Varying a nanobody against 6-carboxy-5,6,7,8-tetrahydropterin synthase

The surface covered by this nanobody consisted of two helical stretches and the loop region between them, on 6-carboxy-5,6,7,8-tetrahydropterin synthase from Lactobacillales. It mixed hydrophobic side chains with acidic and small polar ones. The structures and binding outcomes described here were computational predictions and were not measured.

Target sequence: MGEERQYHTYKIKSYVNASHAMRWEDGEGKEHNHTWEIVCEIHSLNDHMIIFNDLENTIKDILNSFAGKFLNTLPYFKDINPTVENVTVWLFDLISPALREEQAKLIRIEVSESPTRAYCISVRDDE

Starting nanobody sequence: QLQLVESGGGLVQPGGSLRLSCEASGSVSAIVLVAWYRQAPGKQRELVAWIFRLGRTYYADSVKGRFTISRDNAKNTVYLQMNSLRPEDTAIYYCAATTLLRSQLDEHWGKGTPVTVSS

Folding the sequences together gives this model.
């Protein structure tokens, strides 16, 4: 248990502007615009060399699909408040399969709506 | 060019079960999420459940524990197993697929399959 194993990953920070509002029993709150920070930690499958630009373009294409939009209008957020937690889950599920098509695994995503806090999802790889 | 065809709706007694199917054809590789929605007469369409490409699922509170969404990738088909059906589950059920292609997030809808839960 004392031997160190190296774990090699790519890390990409991305930013997207989008707005959201919280809902409660008596209605929808005020729309707030945020610059969302998305940090992806990515592992190359089968030691395949990946060019950073290809990873960046894959992630950018996904983020551009909702850039500048009001998240509450998206189908995923009709019945679910677009909290940072729920946005993080949503982005994981969009980005992860797209990276897999590039022979890359999304092992961690961090999403922030403010500079001091992030919600994170990590995927454990027992192998 | 994505097409979605729902089937499996019908008339069932309270407490009964139905399994809805949504078969996708055409540009299926662009699908990132498939959802079931339902709309009762005079009401807004509401989300019932979804399944992401990697298999993560979501259920509306009103159906948790009774409905199960699943996928058969070989058949490009998503299922909604509906158990312990109640009269308030009566609605037209729609399959919707979200695609992501070239930075464009689009939503595609089937024509719906009616479900009636009644004595």
């Amino acid at each position: 248990m004392g031997e160190e194993r190296q774990y090699h990953t790519y890390k990409i920070k991305s930013y997207v502007n989008a707005s959201h509002a919280m809902r409660w029993e008596d209605g929808e709150g005020k729309e707030h615009n945020h610059t969302w920070e998305i940090v992806c930690e990515i592992h190359s499958l089968n030691d395949h060399m990946i060019i950073f630009n290809d990873l960046e373009n894959t992630i950018k294409d996904i983020l551009n699909s909702f850039a500048g939009k009001f998240l509450n209008t998206l189908p995923y957020f009709k019945d679910i408040n677009p909290t940072v937690e729920n946005v993080t889950v949503w982005l994981f599920d969009l980005i992860s399969p797209a990276l897999r098509e590039e022979q890359a695994k999304l092992i961690r995503i961090e999403v922030s709506e403010s500079p001091t806090r992030a919600y994170c999802i990590s995927v454990r790889d027992d192998e | 060019q994505l097409q979605l065809v729902e089937s499996g709706g019908g008339l069932v007694q309270p407490g009964g079960s139905l399994r809805l199917s949504c078969e996708a054809s055409g540009s299926v590789s662009a699908i990132v999420l498939v959802a079931w929605y339902r709309q009762a007469p005079g009401k807004q369409r509401e989300l019932v459940a979804w399944i992401f490409r990697l298999g993560r699922t979501y259920y509306a509170d009103s159906v948790k524990g009774r409905f199960t969404i699943s996928r058969d990738n070989a058949k490009n088909t998503v299922y909604l197993q509906m158990n312990s059906l109640r009269p308030e589950d009566t609605a037209i059920y729609y399959c919707a697929a979200t695609t992501l292609l070239r930075s464009q997030l689009d939503e595609h809808w089937g024509k719906g399959t009616p479900v009636t839960v009644s004595s």

Residues were numbered sequentially along each chain, without an antibody numbering scheme. In the starting model, the binder's CDR1 and CDR2 lay against the target's Tyr76, Ile80 and the helix from Val89 to Pro97, while CDR3 reached Asp61, Ile62, Ser65 and Pro75. Each step applied one or two swaps to the best design so far and was judged against it. Swaps were carried forward only if the variant came out ahead.

Step 1, E107L, was disfavored by the calculation. The binder's Glu107, in CDR3, had rested against Pro75 in the target's loop. Leucine might seem a natural partner for a proline ring, but the variant could not be placed reliably, so the contacts offered no explanation.

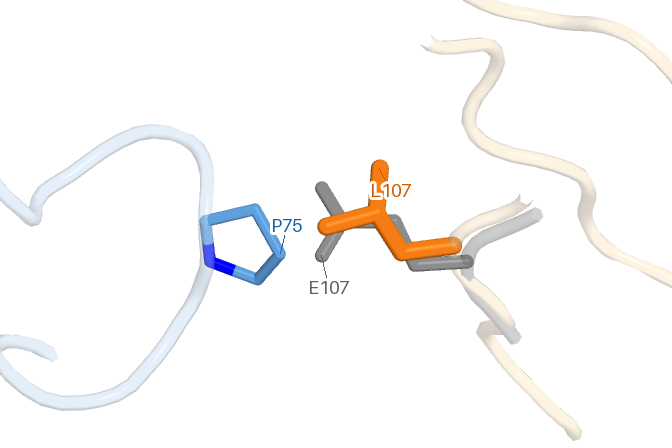
E107L is shown near target Pro75, with the old side chain in gray, the new one in orange and the target in blue. Here and below, any dashes link polar atoms that lie close in one sampled model; the text counts only contacts that most of the models share.

Step 2, F52R+R56A, came out far behind in the prediction. In CDR2, Phe52 had touched the target's Tyr76, Trp90 and Asp93, while Arg56 had met Val89 and formed a salt bridge with Asp93. No dependable arrangement emerged for the variant. Losing the bridge or putting a charge among aromatic rings could each have been costly.

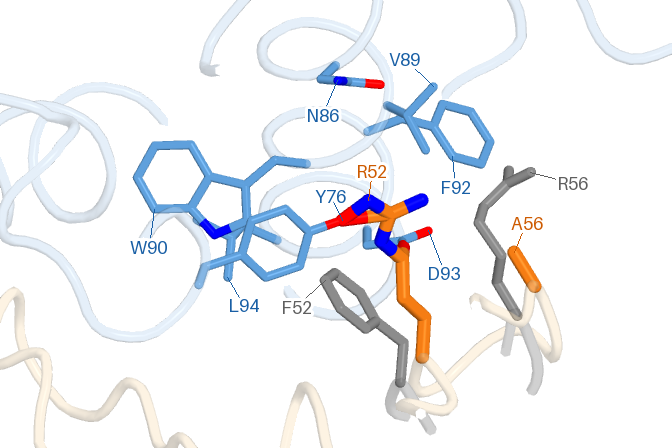
F52R+R56A is shown with target residues including Tyr76, Val89, Trp90 and Asp93.

In step 3, S103Y, the modelled interaction got weaker. Ser103 in CDR3 had sat against the target's Asp61, hydrogen bonding to its backbone and side chain. Tyrosine retains a hydroxyl but carries it on a large ring, which may not have fitted, although its placement was uncertain.

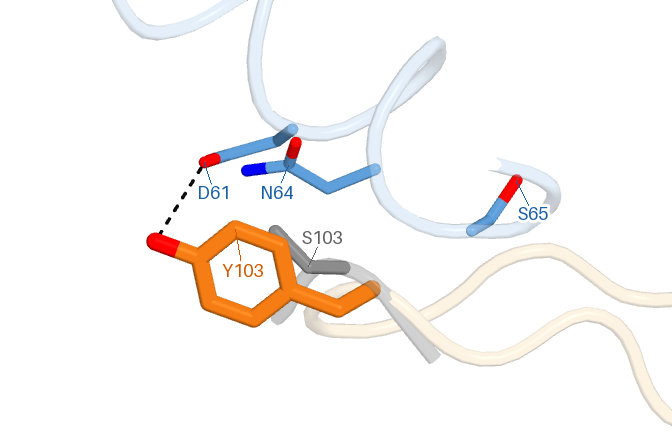
S103Y is shown beside target Asp61, Asn64 and Ser65.

Step 4, S103N, also fell behind in the prediction. Asparagine can donate and accept hydrogen bonds, but the model was too uncertain to show whether it replaced those between serine and the target's Asp61. Together with the tyrosine result, this suggested limited room at position 103.

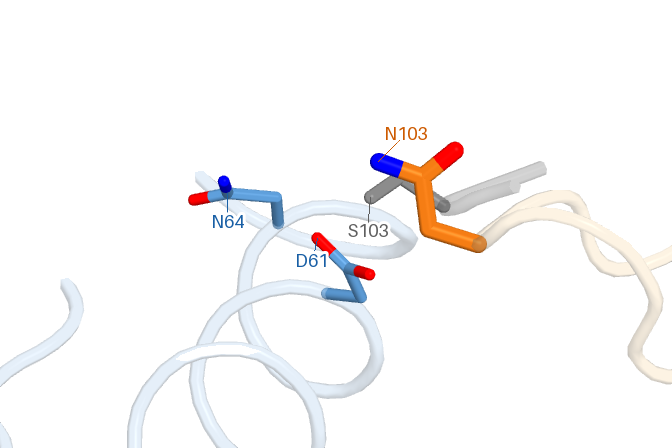
S103N is shown beside target Asp61 and Asn64.

Step 5, S29Y+F52Y, was strongly disfavored by the calculation. Ser29 in CDR1 had made no lasting contact with the target, whereas Phe52 had lain against its Tyr76, Trp90 and Asp93. Both swaps added bulk, but the variant had no clear binding geometry, and neither could be blamed alone.

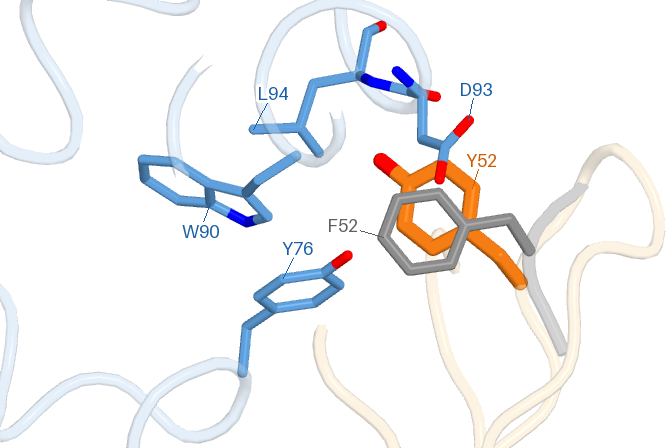
F52Y is shown among target Tyr76, Trp90, Asp93 and Leu94.

With step 6, L100N, the modelled interaction got much weaker. Leu100 in CDR3 had made a hydrophobic contact with the target's Ile62. Asparagine is similar in size but polar, and burying an amide without hydrogen-bond partners is costly. That was a plausible cause, though the variant's structure remained unsettled.

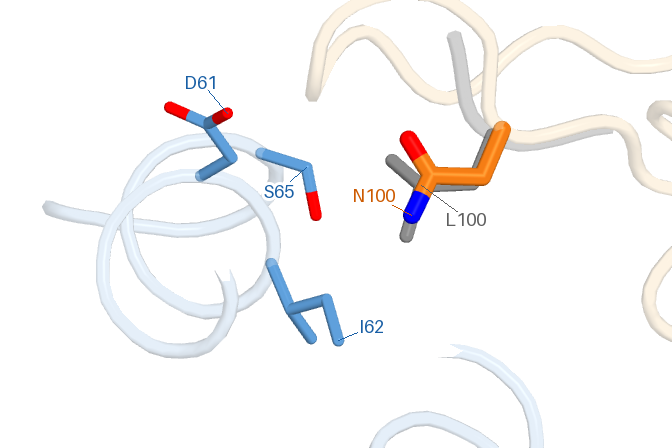
L100N, laid onto the earlier design's pose, is shown with target Asp61, Ile62 and Ser65.

Step 7, F52G+L100A, finished far behind in the prediction. It removed both the ring that had met the target's Tyr76, Trp90 and Asp93 and most of the side chain that had met Ile62. The variant could not be positioned with confidence, and the effects of the two truncations could not be separated.

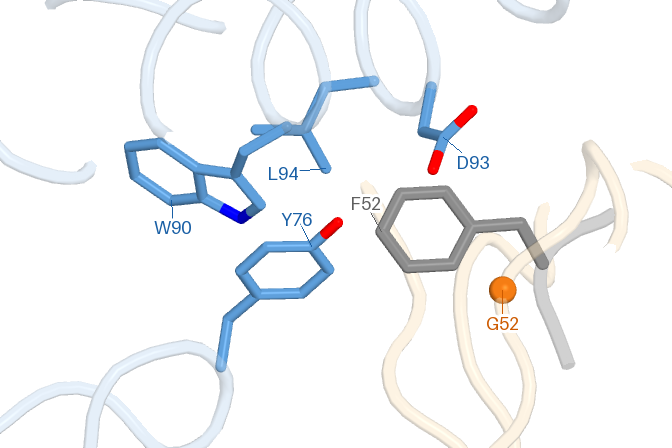
F52G is shown with target Tyr76, Trp90, Asp93 and Leu94.

Step 8, R53I, came out ahead in the prediction. Arg53 in CDR2 had leaned on the target's Pro97. Isoleucine kept that contact and also touched Asp93, while elsewhere the binder's Glu107 lost its packing against Pro75. A compact nonpolar side chain probably suited this helix surface better than a long, charged one. The variant became the best design so far.

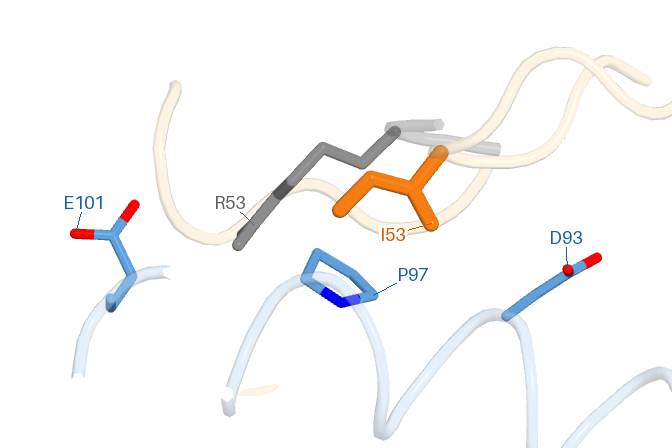
R53I is shown with target Asp93, Pro97 and Glu101.

Step 9, L105Q, was disfavored by the calculation. Leu105 in CDR3 had rested on the target's Ser65, and glutamine kept the contact while adding a hydrogen bond. However, the binder's Ser103 lost the contacts it had by then, a hydrogen bond to the Asp61 backbone and packing against Asn64. The new bond apparently did not repay the disturbance to the loop.

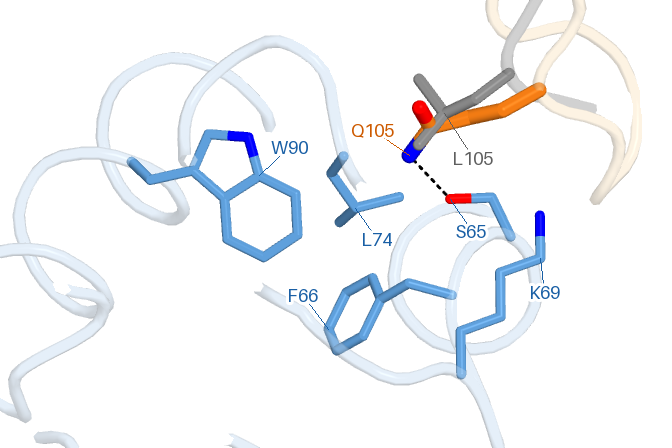
L105Q is shown with target Ser65, Phe66, Lys69, Leu74 and Trp90.

In step 10, R56I+S103G, the modelled interaction weakened sharply. Isoleucine could not reproduce the salt bridge from Arg56 to the target's Asp93, and glycine removed the serine side chain near Asp61 and Asn64. The lost charge was a reasonable suspect, but paired swaps and an unreliable structure left that unproven.

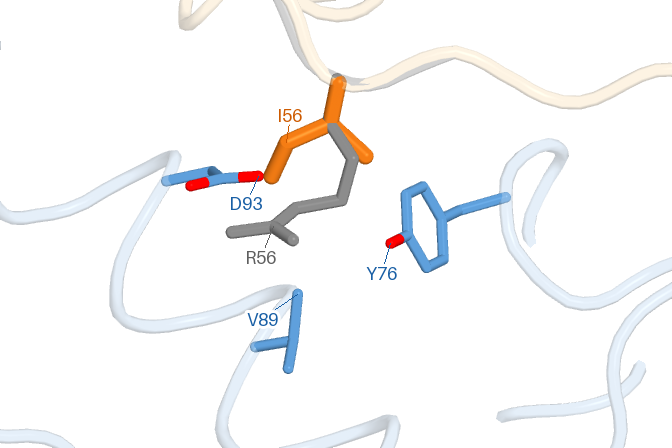
R56I, laid onto the earlier design's pose, is shown with target Tyr76, Val89 and Asp93.

Step 11, L100T, was heavily disfavored by the calculation. Threonine is shorter and more polar than the leucine that had touched the target's Ile62, and its own contacts could not be established. As with asparagine, the result suggested that position 100 needed a substantial hydrophobic side chain.

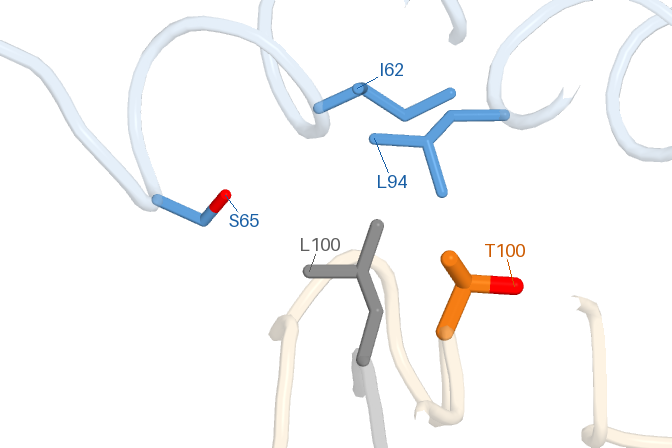
L100T is shown with target Ile62, Ser65 and Leu94.

Step 12, W50Y+S103G, fell far behind in the prediction. Trp50 in CDR2 had spanned Tyr76 and Ile80 in the target's loop, and a smaller ring may have covered them less well. However, Ser103 beside the target's Asp61 and Asn64 changed too, and no trustworthy model distinguished the effects.

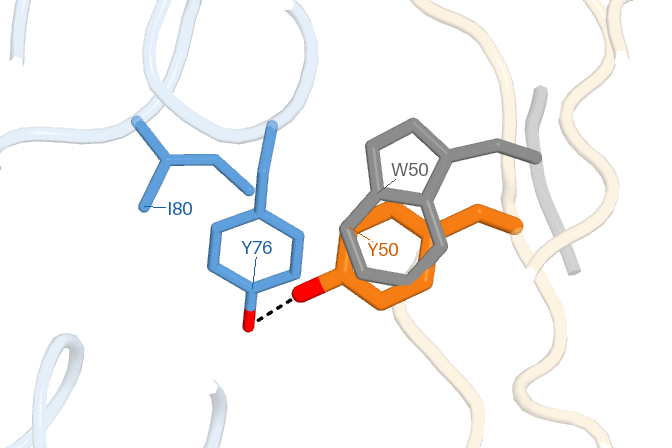
W50Y is shown with target Tyr76 and Ile80.

In step 13, L100I+S103G, the modelled interaction got much stronger. Where Leu100 had touched the target's Ile62, Ile100 lay against Ser65 and Leu94, reaching both helical stretches. Where Ser103 had engaged Asp61 and Asn64, Gly103 made a backbone-to-backbone hydrogen bond with Ser65. Different branching and a more flexible backbone may have let CDR3 settle more snugly, but the gain belonged to the pair. Both joined R53I in the best design so far, even though S103G had appeared in two losing combinations.

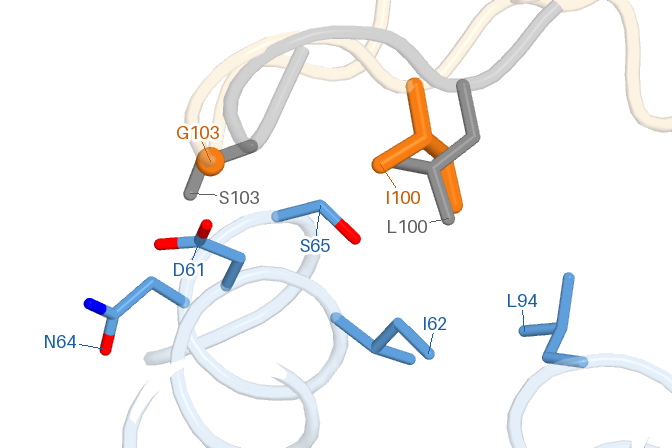
L100I+S103G is shown with target Asp61, Ile62, Asn64, Ser65 and Leu94.

Step 14, G103N, came out far behind in the prediction. Asparagine touched the target's Asp61 and Asn64, but the backbone hydrogen bond with Ser65 disappeared. This single swap supported the idea that position 103 worked best with little bulk, letting its main chain approach the helix.

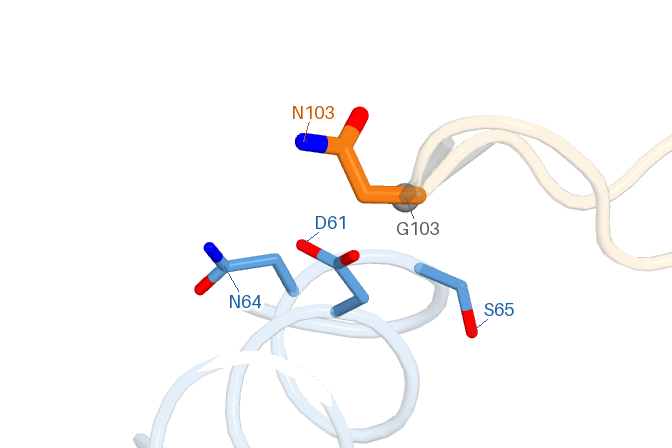
G103N is shown with target Asp61, Asn64 and Ser65.

Step 15, F52A, was favored by the calculation. Phe52 had by then been in contact with the target's Tyr76, Trp90, Asp93 and Leu94, whereas alanine only grazed Asp93. Meanwhile, the binder's Leu54 gained a contact with the target's Phe92, so removing the ring may have let CDR2 sit better on the helix. Arginine, tyrosine and glycine had each been tried here only alongside another swap, so their losses had never shown that phenylalanine was needed. F52A was carried forward.

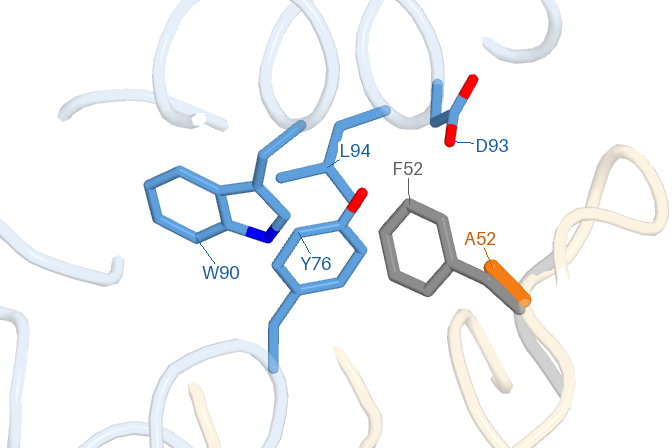
F52A is shown among target Tyr76, Trp90, Asp93 and Leu94.

With step 16, R56K+E107V, the modelled interaction became far weaker. Arg56 had still held the target's Val89 and Asp93, while Glu107 only brushed Pro75. Lysine keeps the charge but lacks arginine's reach and broad guanidinium group, which may have mattered. The variant's placement was doubtful, and the valine could also have contributed.

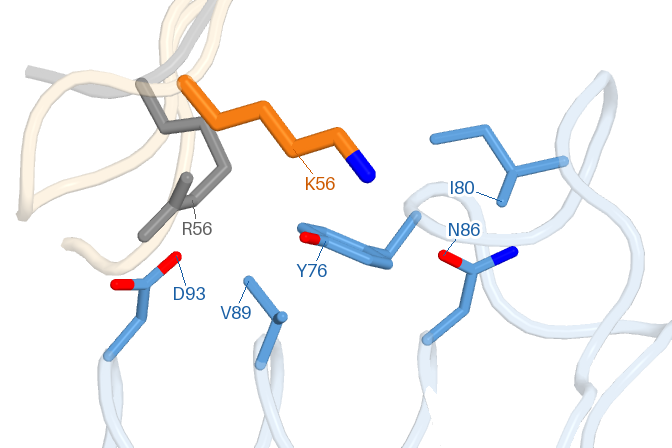
R56K is shown with target Tyr76, Ile80, Asn86, Val89 and Asp93.

Step 17, V32A, came out behind in the prediction. Val32 in CDR1 had nestled against the target's Leu94, which alanine hardly reached. Trimming the side chain probably gave up useful hydrophobic contact.

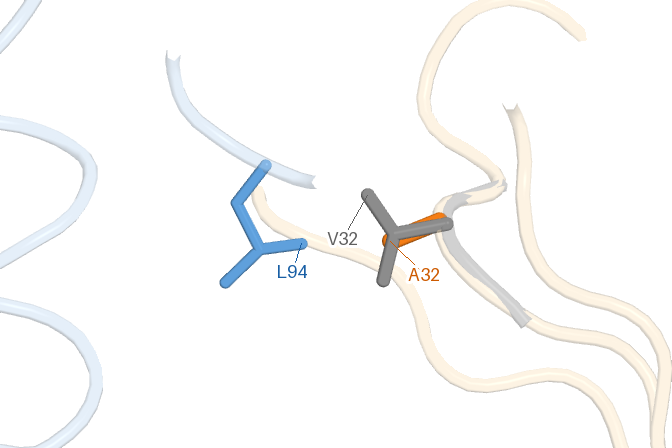
V32A is shown beside target Leu94.

The best design overall was the one from step 15, carrying F52A+R53I+L100I+S103G. It came out far ahead of the starting nanobody in the prediction, and its interface was modelled with confidence.

Final nanobody sequence: QLQLVESGGGLVQPGGSLRLSCEASGSVSAIVLVAWYRQAPGKQRELVAWIAILGRTYYADSVKGRFTISRDNAKNTVYLQMNSLRPEDTAIYYCAATTILRGQLDEHWGKGTPVTVSS

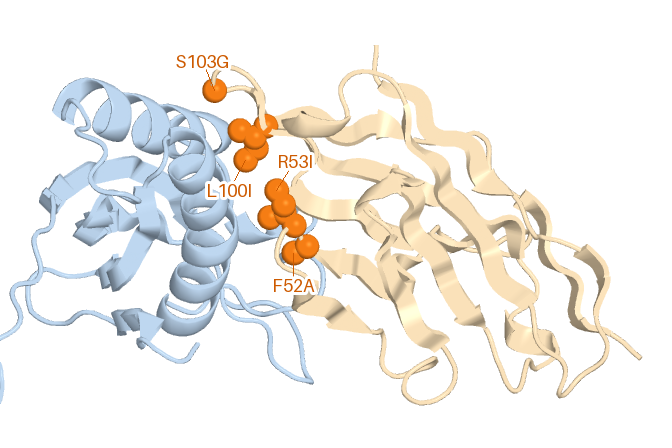
The whole final complex is shown with the target in pale blue, the binder in pale orange and the side chains that differ from the start as orange spheres.

Along the target's Val89 to Pro97 helix, the predictions favored aliphatic side chains beside a salt bridge. The binder's Val32 met Leu94, Ile53 met Pro97, and Leu54 lay across Phe92, Asp93 and Pro97, with a small alanine preferred to phenylalanine at position 52. Arg56 paired with the target's Asp93. On the target's loop, the binder's Leu33 and Trp50 covered Tyr76, Trp50 and Tyr58 covered Ile80, and Leu47 and Tyr58 met Asp79, the tyrosine through a hydrogen bond. Arg56 and Trp50 looked worth keeping, though they were replaced only in paired swaps, and positions 33, 47, 54 and 58 were never varied.

Around the target's Asp61 to Ser65, the predictions favored a CDR3 with hydrophobic Ile100 and Leu105, together with Gly103, whose backbone hydrogen bonded to Asp61 and Ser65. They disfavored polar replacements at binder positions 100 and 105, asparagine or tyrosine at 103, leucine in place of Glu107, and a shorter side chain at 32.